The target is a carrier domain-containing protein from Eubacterium sp. AF36-5BH.

Target sequence: MRRENAVDIKEGVIECIETIISEIVSGIVVDENTLISREIGIDSLGIVSLVLELEDKFEIDLDDYLADIRSCKDVKTLIEVVTKAKNS

Starting nanobody, numbered sequentially along its chain: QVQLQESGGGLVQPGGSLRLSCAASGSDFSIYYFGWYRQAPGKQRELVAAILSVGFAEYADSVKGRFTISRDNAKNTVYLQMNSLKPEDTAVYYCTARRKGSSPLYWGQGTQVTVSS

In silico complex, binder last:
């Protein structure tokens, strides 16, 4: 059974977000309920950086999912998109 | 691997415009995301514009509304239109490319933009 894959994807997505925001803000704990917003340091270029970081972390091509990623409100939704892209 | 050659830099007065060009060769243009970084003296390189696909271009807040990134697939060229230039835009500008789904970031040699009265 591959339930650990879902946990691995969650951890990897959170790590990508933490990498991006670590140079901008401090003291933010990222979890599934965290909103992806300027308040945690992710502006429009931050979304570009996030796509690139995710592609590097998971070794996947996210080109077909860019609109979905731009519309993600929170980390949970982003995890779902990355999971879908990895399973494609 | 992709090779990038910038052109179009120069000296311009505040409020002026420049268009930078980045010719890409040596690989299939369509498999790349493109961007423009800049580096002012004594500062770190910063991403100012990126174009991931048609309809997905994003900008640093400091240039939004003034700079426009675009790509012309027929010419294998990426552009940065820079309007309403300010002295703080003075920097070396680098075209960059990254293959979709891959980590290596490829850099051009840079082109100097100087905005001075």
């Amino acid at each position: 059974m591959r339930r650990e894959n879902a946990v691995d994807i969650k951890e990897g997505v959170i790590e990508c977000i933490e990498t991006i925001i670590s140079e901008i803000v401090s003291g933010i704990v990222v979890d599934e309920n965290t909103l992806i917003s300027r308040e945690i340091g992710i502006d429009s270029l931050g979304i570009v950086s996030l796509v690139l970081e995710l592609e590097d972390k998971f070794e996947i091509d996210l080109d077909d999912y860019l609109a979905d990623i731009r519309s993600c409100k929170d980390v949970k939704t982003l995890i779902e998109v990355v999971t879908k892209a990895k399973n494609s | 691997q992709v090779q990038l050659q910038e052109s179009g830099g120069g000296l311009v007065q505040p409020g002026g415009s420049l268009r930078l060009s980045c010719a890409a060769s040596g690989s299939d243009f369509s498999i790349y995301y493109f961007g423009w970084y800049r580096q002012a003296p004594g500062k770190q390189r910063e991403l100012v514009a990126a174009i991931l696909s048609v309809g997905f271009a994003e900008y640093a807040d400091s240039v939004k509304g003034r700079f426009t990134i675009s790509r012309d697939n027929a010419k294998n060229t990426v552009y940065l239109q820079m309007n309403s230039l300010k002295p703080e835009d003075t920097a070396v500008y680098y075209c960059t490319a990254r293959r979709k789904g891959s980590s290596p970031l490829y850099w051009g040699q840079g082109t100097q933009v100087t905005v001075s009265s």

All structures and binding outcomes described here are computed predictions, and none has been measured.

The first trial is S53T/K100G. Binder Ser53 in CDR2 grazes target Asp63 and Leu66, while Lys100 in CDR3 forms a salt bridge with that aspartate. Predicted affinity is essentially unchanged, and the starting design remains the incumbent. Gly100 gives up the bridge, which therefore seems dispensable in this setting.

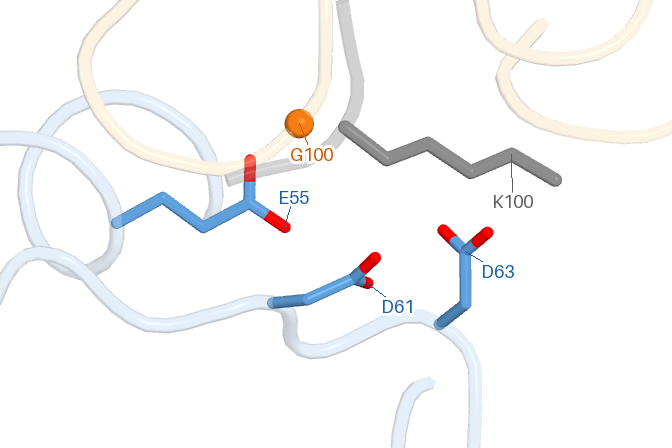
K100G near target Glu55, Asp61 and Asp63, with the old side chain gray, the new orange and the target blue. Throughout, dashed lines are the polar contacts of just the one model drawn; a bond that most other predictions lack is treated as absent in the text.

S53W/F56G/K100T/S103A alters the same two positions along with Phe56, which rests against target Leu66 and Arg70, and Ser103, which hydrogen-bonds to target Asp56. Predicted affinity falls steeply. No reliable binding mode emerges, so the damage cannot be traced to one replacement.

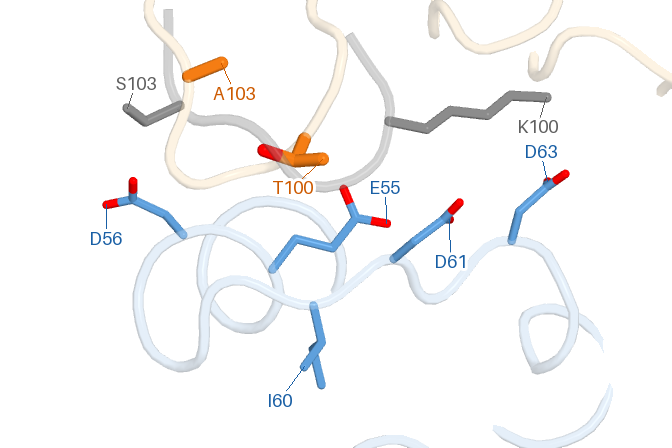
K100T/S103A overlaid on the earlier pose, near target Glu55, Asp56 and Asp63.

S102G replaces a CDR3 serine that only brushes target Glu55. The variant ranks higher and becomes the incumbent. Binder Arg98 gains a salt bridge to that glutamate, although hydrogen bonds to target Asp56 and the Asp63 backbone are lost. Glycine's conformational freedom may help the loop settle against the target helix.

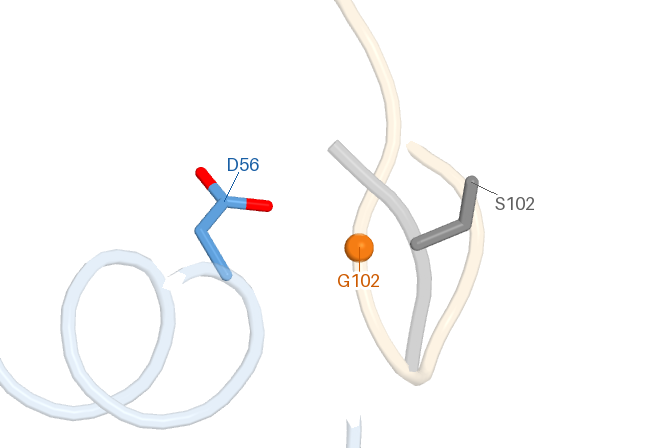
S102G beside target Asp56.

F56W/A57N changes the phenylalanine lying on target Leu66 and Arg70, and an alanine that skims the same arginine. Predicted affinity decreases. Trp56 additionally reaches target Ile47 and Val48, but binder Ala50 loses its packing, Tyr59 its backbone hydrogen bond and Arg98 its new bridge. The larger ring may displace its neighbours, though Asn57 could also be responsible.

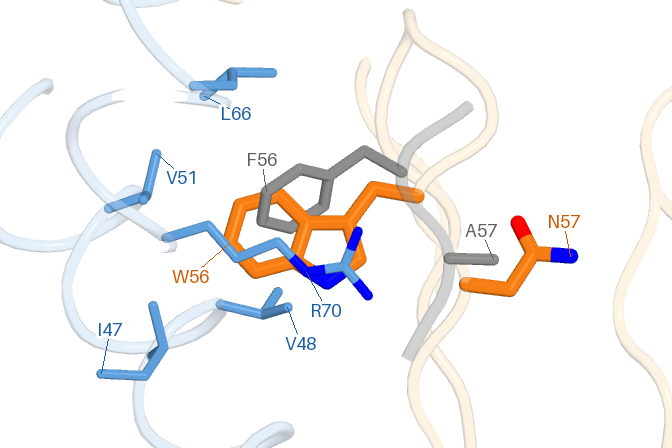
F56W/A57N with target Ile47, Val48, Leu66 and Arg70.

Y33F/F56Q pairs another replacement of Phe56 with one of CDR1 Tyr33, which packs against target Leu52 and Glu55 and hydrogen-bonds to the latter. This design ranks far lower, with no dependable placement on the target. Losing the hydroxyl at 33, the ring at 56 or both could account for it.

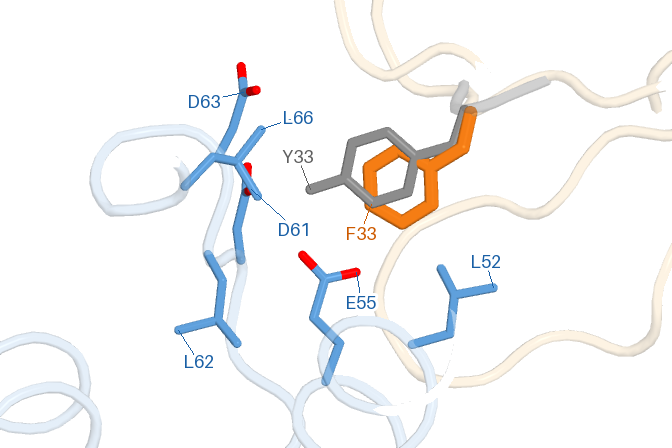
Y33F superimposed on the earlier pose, near target Leu52, Glu55 and Asp63.

In G55V/S103V, the glycine being replaced lightly touches target Arg70, and the serine bonds through its backbone to target Asp56. Predicted affinity falls. Both valines make only glancing contact, and binder Arg98 loses its bridge to target Glu55. Branched side chains may restrict these loops while burying little surface.

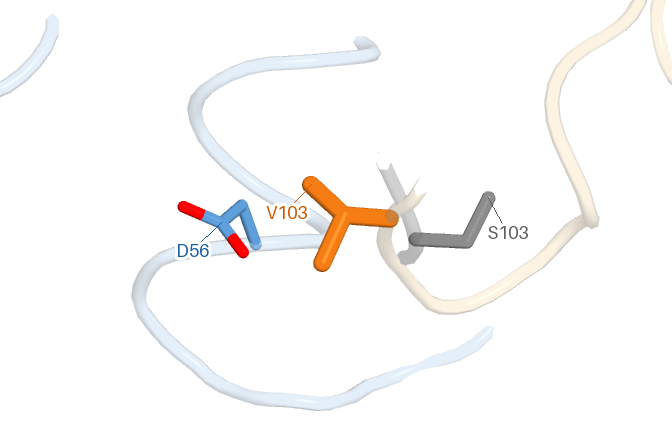
S103V beside target Asp56.

Of the binder residues replaced in I31L/S53G/V54E/L105E, only Ser53 reaches the target, faintly, at Asp63 and Leu66. Predicted affinity rises, and all four replacements are carried forward. Binder Tyr33 regains its hydrogen bond to the target's Asp63 backbone, while Lys64 and Arg98 of the binder each lose a polar contact. None of the new residues makes substantial contact, so the benefit is probably indirect and cannot be assigned to any one.

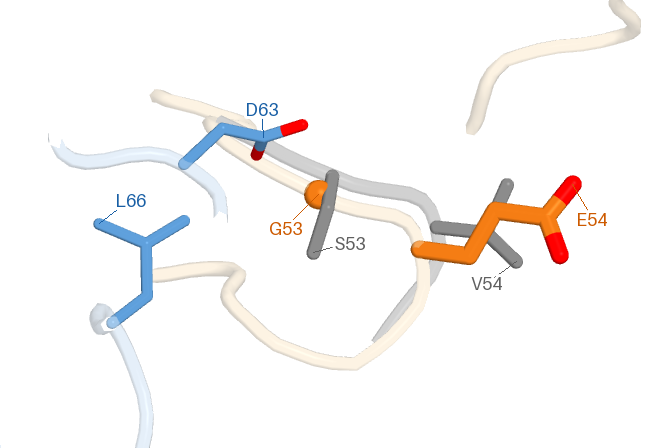
S53G/V54E near target Asp63 and Leu66.

Y33T changes only the tyrosine, which now engages target Leu52, Glu55 and the Asp63 backbone. A large decrease in predicted affinity follows. Thr33 scarcely reaches target Leu52, and binder Gly101 loses its backbone bond to target Glu55. Threonine has a hydroxyl too, but apparently lacks the length and flat surface needed here.

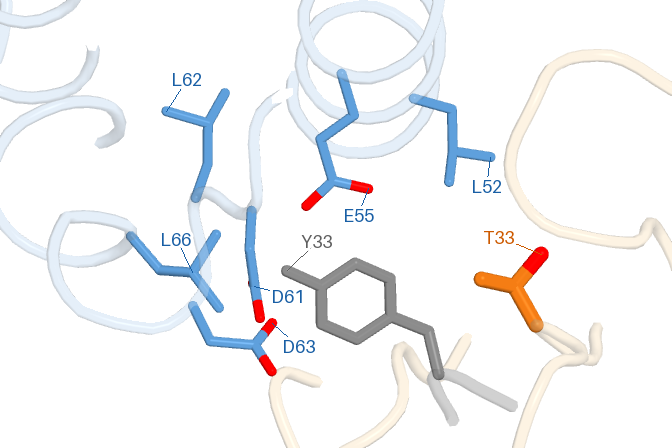
Y33T with target Leu52, Glu55 and Asp63.

Y33N/A57E/R98F/G101M replaces Tyr33 and the lightly engaged Ala57, together with Arg98, which lies on target Leu52 and pairs with Asp56, and Gly101, whose backbone bonds to target Glu55. The variant ranks much lower. Phe98 keeps the packing without the bridge, and Glu57 gains a backbone bond to target Arg70, but Asn33 and Met101 contribute almost nothing. Losing the tyrosine is a plausible major cause.

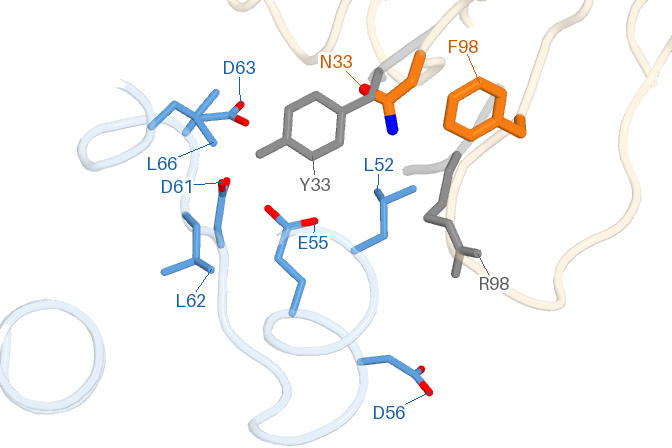
Y33N/R98F near target Leu52, Glu55, Asp56 and Asp63.

P104E exchanges a CDR3 proline that has no persistent target contact. Predicted affinity holds about level, and the incumbent stays. The glutamate finds no partner either, which may explain the tolerance.

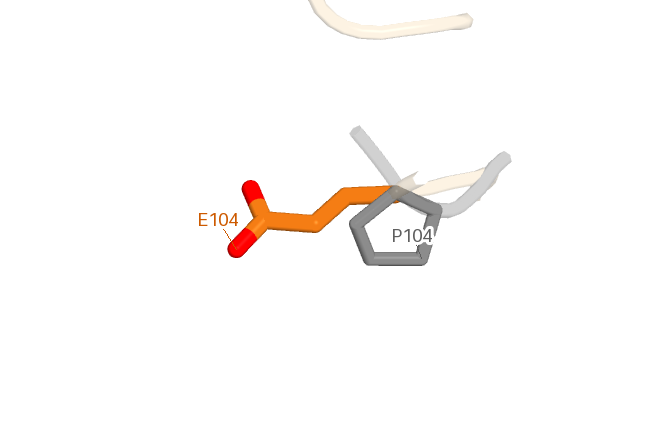
P104E, with no target residue near enough to draw.

G53S/E105L restores two starting residues, replacing a glycine that grazes target Leu66 and a glutamate without steady contact. Predicted affinity decreases. The restored residues touch the target just as little, so contacts do not explain the result, but it suggests that Gly53, Glu105 or both contributed to the earlier gain.

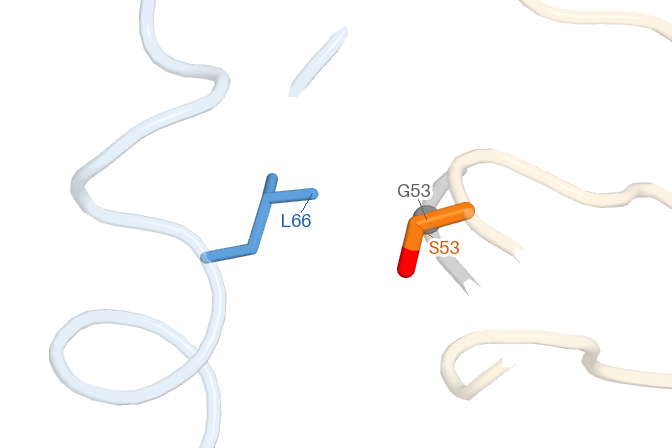
G53S beside target Leu66.

S30R/G102S changes a CDR1 serine lacking stable contact and the glycine that brushes target Glu55 and Asp56. It ranks lower than the incumbent. Arg30 remains unengaged, while binder Ser103 gains a hydrogen bond to target Asp56. Undoing the favourable glycine at 102 is the likelier cause.

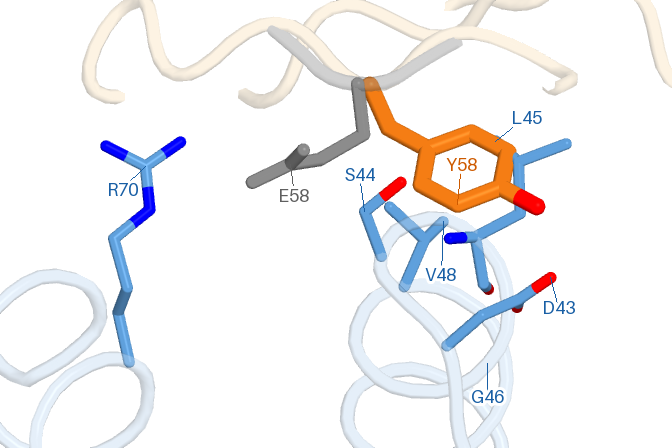
G102S near target Glu55 and Asp56.

Y33D/E58Y/K100H/G102H replaces Tyr33, the bridging Lys100, Gly102 and also Glu58, which sits against target Ser44 and Val48 and forms a salt bridge with target Arg70. Predicted affinity falls sharply, and the complex cannot be modelled with confidence. Removing the tyrosine and two charge pairs together probably leaves too little to hold it.

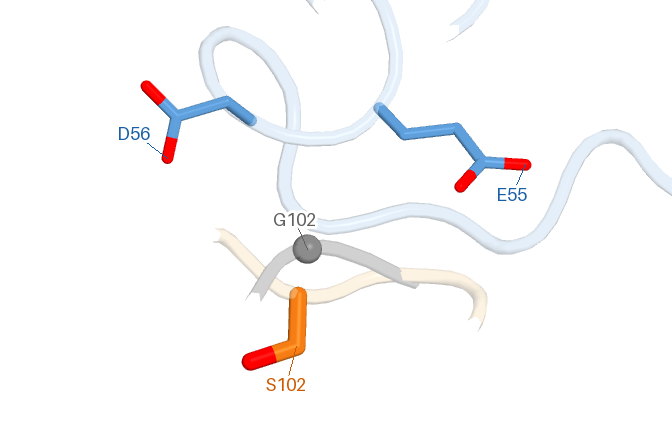
E58Y overlaid on the earlier pose, near target Ser44, Val48 and Arg70.

A50I/L52F/G101S/G102R involves two CDR3 glycines beside target Glu55 and two hydrophobic CDR2 residues: Ala50 meets target Val48, and binder Leu52 covers target Val48, Val51 and Leu66. The design ranks far lower. Its placement is uncertain, so crowding of the hydrophobic patch and stiffening of CDR3 both remain possible explanations.

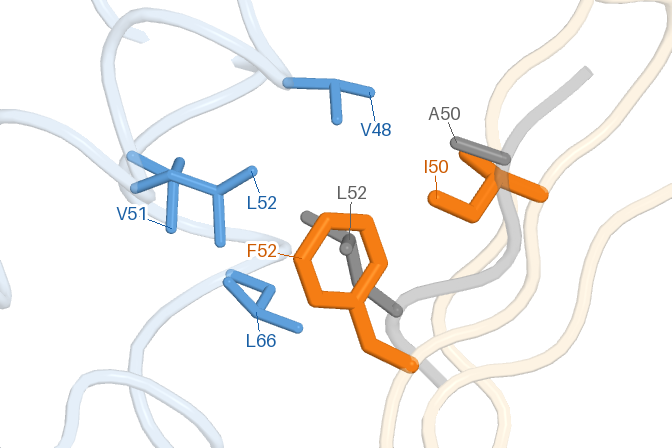
A50I/L52F with target Val48, Val51, Leu52 and Leu66.

E58F/K100R/G101K/S103R replaces the binder's partners for target Arg70, Asp63 and Glu55, plus a serine that now just skims target Asp56. Predicted affinity decreases greatly. Arg100 bridges both Asp61 and Asp63 of the target, and Phe58 packs broadly, but the salt bridge at 58 and the backbone bonds from binder positions 59 and 101 disappear. The added contacts seem a poor exchange for those polar links.

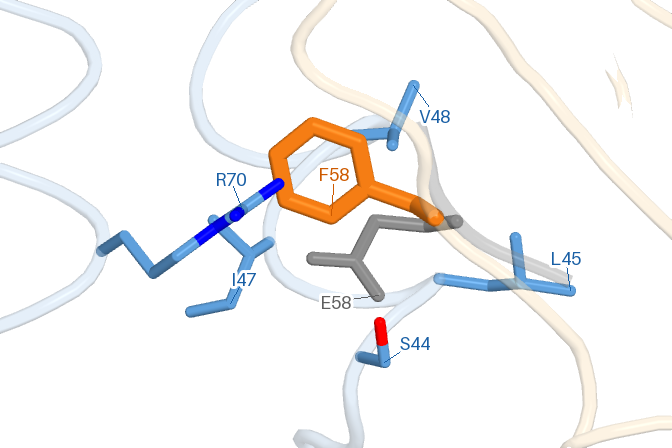
E58F with target Ser44, Ile47, Val48 and Arg70.

S30R/S103G alters the unengaged Ser30 and the serine at the edge of target Asp56. Predicted affinity increases, making this the incumbent. Gly103 hydrogen-bonds to that aspartate through its backbone, whereas Arg30 has no steady partner. The glycine is thus the more plausible contributor, although it is not tested alone.

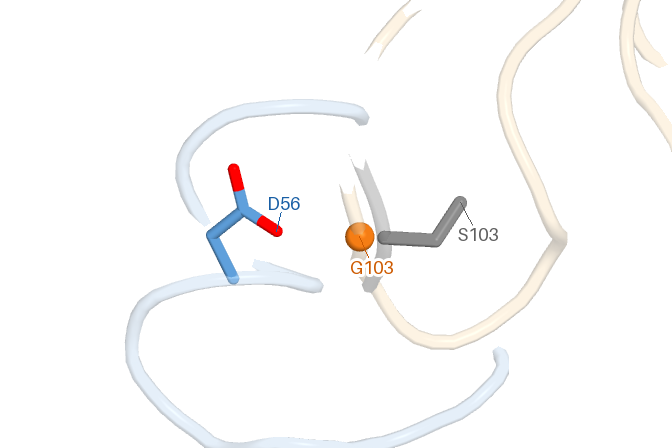
S103G beside target Asp56.

Y33I/G55D/F56Y/A57S changes Tyr33, with its bonds to target Glu55 and Asp63, and three CDR2 residues near target Arg70, of which only Phe56 packs firmly. The result ranks much lower. Tyr56 preserves that packing and Ile33 still meets target Leu52, but both hydrogen bonds at 33 vanish, as does binder Ala50's packing. Hydrophobic contact alone appears insufficient at 33, though the other replacements may share the blame.

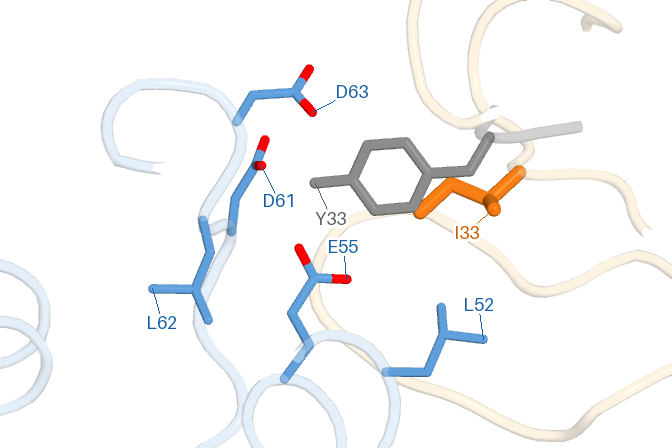
Y33I with target Leu52, Glu55 and Asp63.

G53Y replaces a glycine in slight contact with target Asp63 and Leu66. Predicted affinity falls by a wide margin. Tyr53 packs against the leucine, but binder Tyr33 loses its bond to the target's Asp63 backbone. The bulky ring probably disturbs a more valuable arrangement nearby.

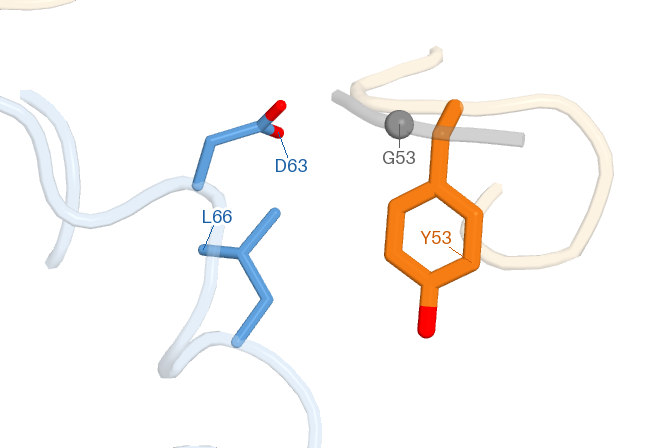
G53Y near target Asp63 and Leu66.

The best design overall carries S30R/I31L/S53G/V54E/S102G/S103G/L105E. It ranks far higher than the start and has a confidently predicted interface.

Final sequence: QVQLQESGGGLVQPGGSLRLSCAASGSDFRLYYFGWYRQAPGKQRELVAAILGEGFAEYADSVKGRFTISRDNAKNTVYLQMNSLKPEDTAVYYCTARRKGGGPEYWGQGTQVTVSS

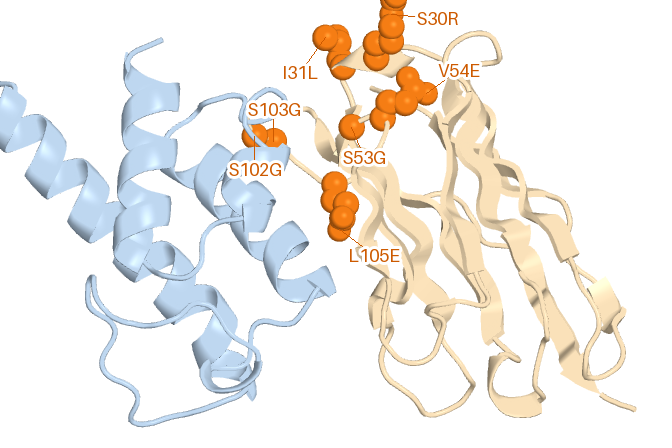
The final complex, with the target pale blue, the binder pale orange and side chains that differ from the start as orange spheres.

The predictions favour a binder that covers the target's hydrophobic helical face and meets the charges around it. Tyr33 has the clearest support: its ring lies on target Leu52 and Glu55, and it hydrogen-bonds to that glutamate and the target's Asp63 backbone. Binder Leu47, Ala50, Leu52 and Phe56 supply nonpolar cover for target Leu45, Val48, Val51 and Leu66. At the rim, acidic Glu58 and Asp61 of the binder pair with target Arg70 and Arg38, and basic Arg98 and Lys100 with target Asp56 and Asp63, although the Lys100 bridge appears expendable.

The predicted gains leave all these residues in place and come with glycines nearby, at binder positions 53, 102 and 103. Of these, 102 is shown to help on its own, while Gly103 joins Gly101 in offering backbone hydrogen bonds to target Asp56 and Glu55. The predictions argue against replacing Tyr33 or putting bulk at 53. Less certainly, since the evidence comes from combined replacements, they also disfavour enlarging 50, 52 or 56, removing the ring at 56 or the charge at 58, and loading the tip of CDR3 with large side chains.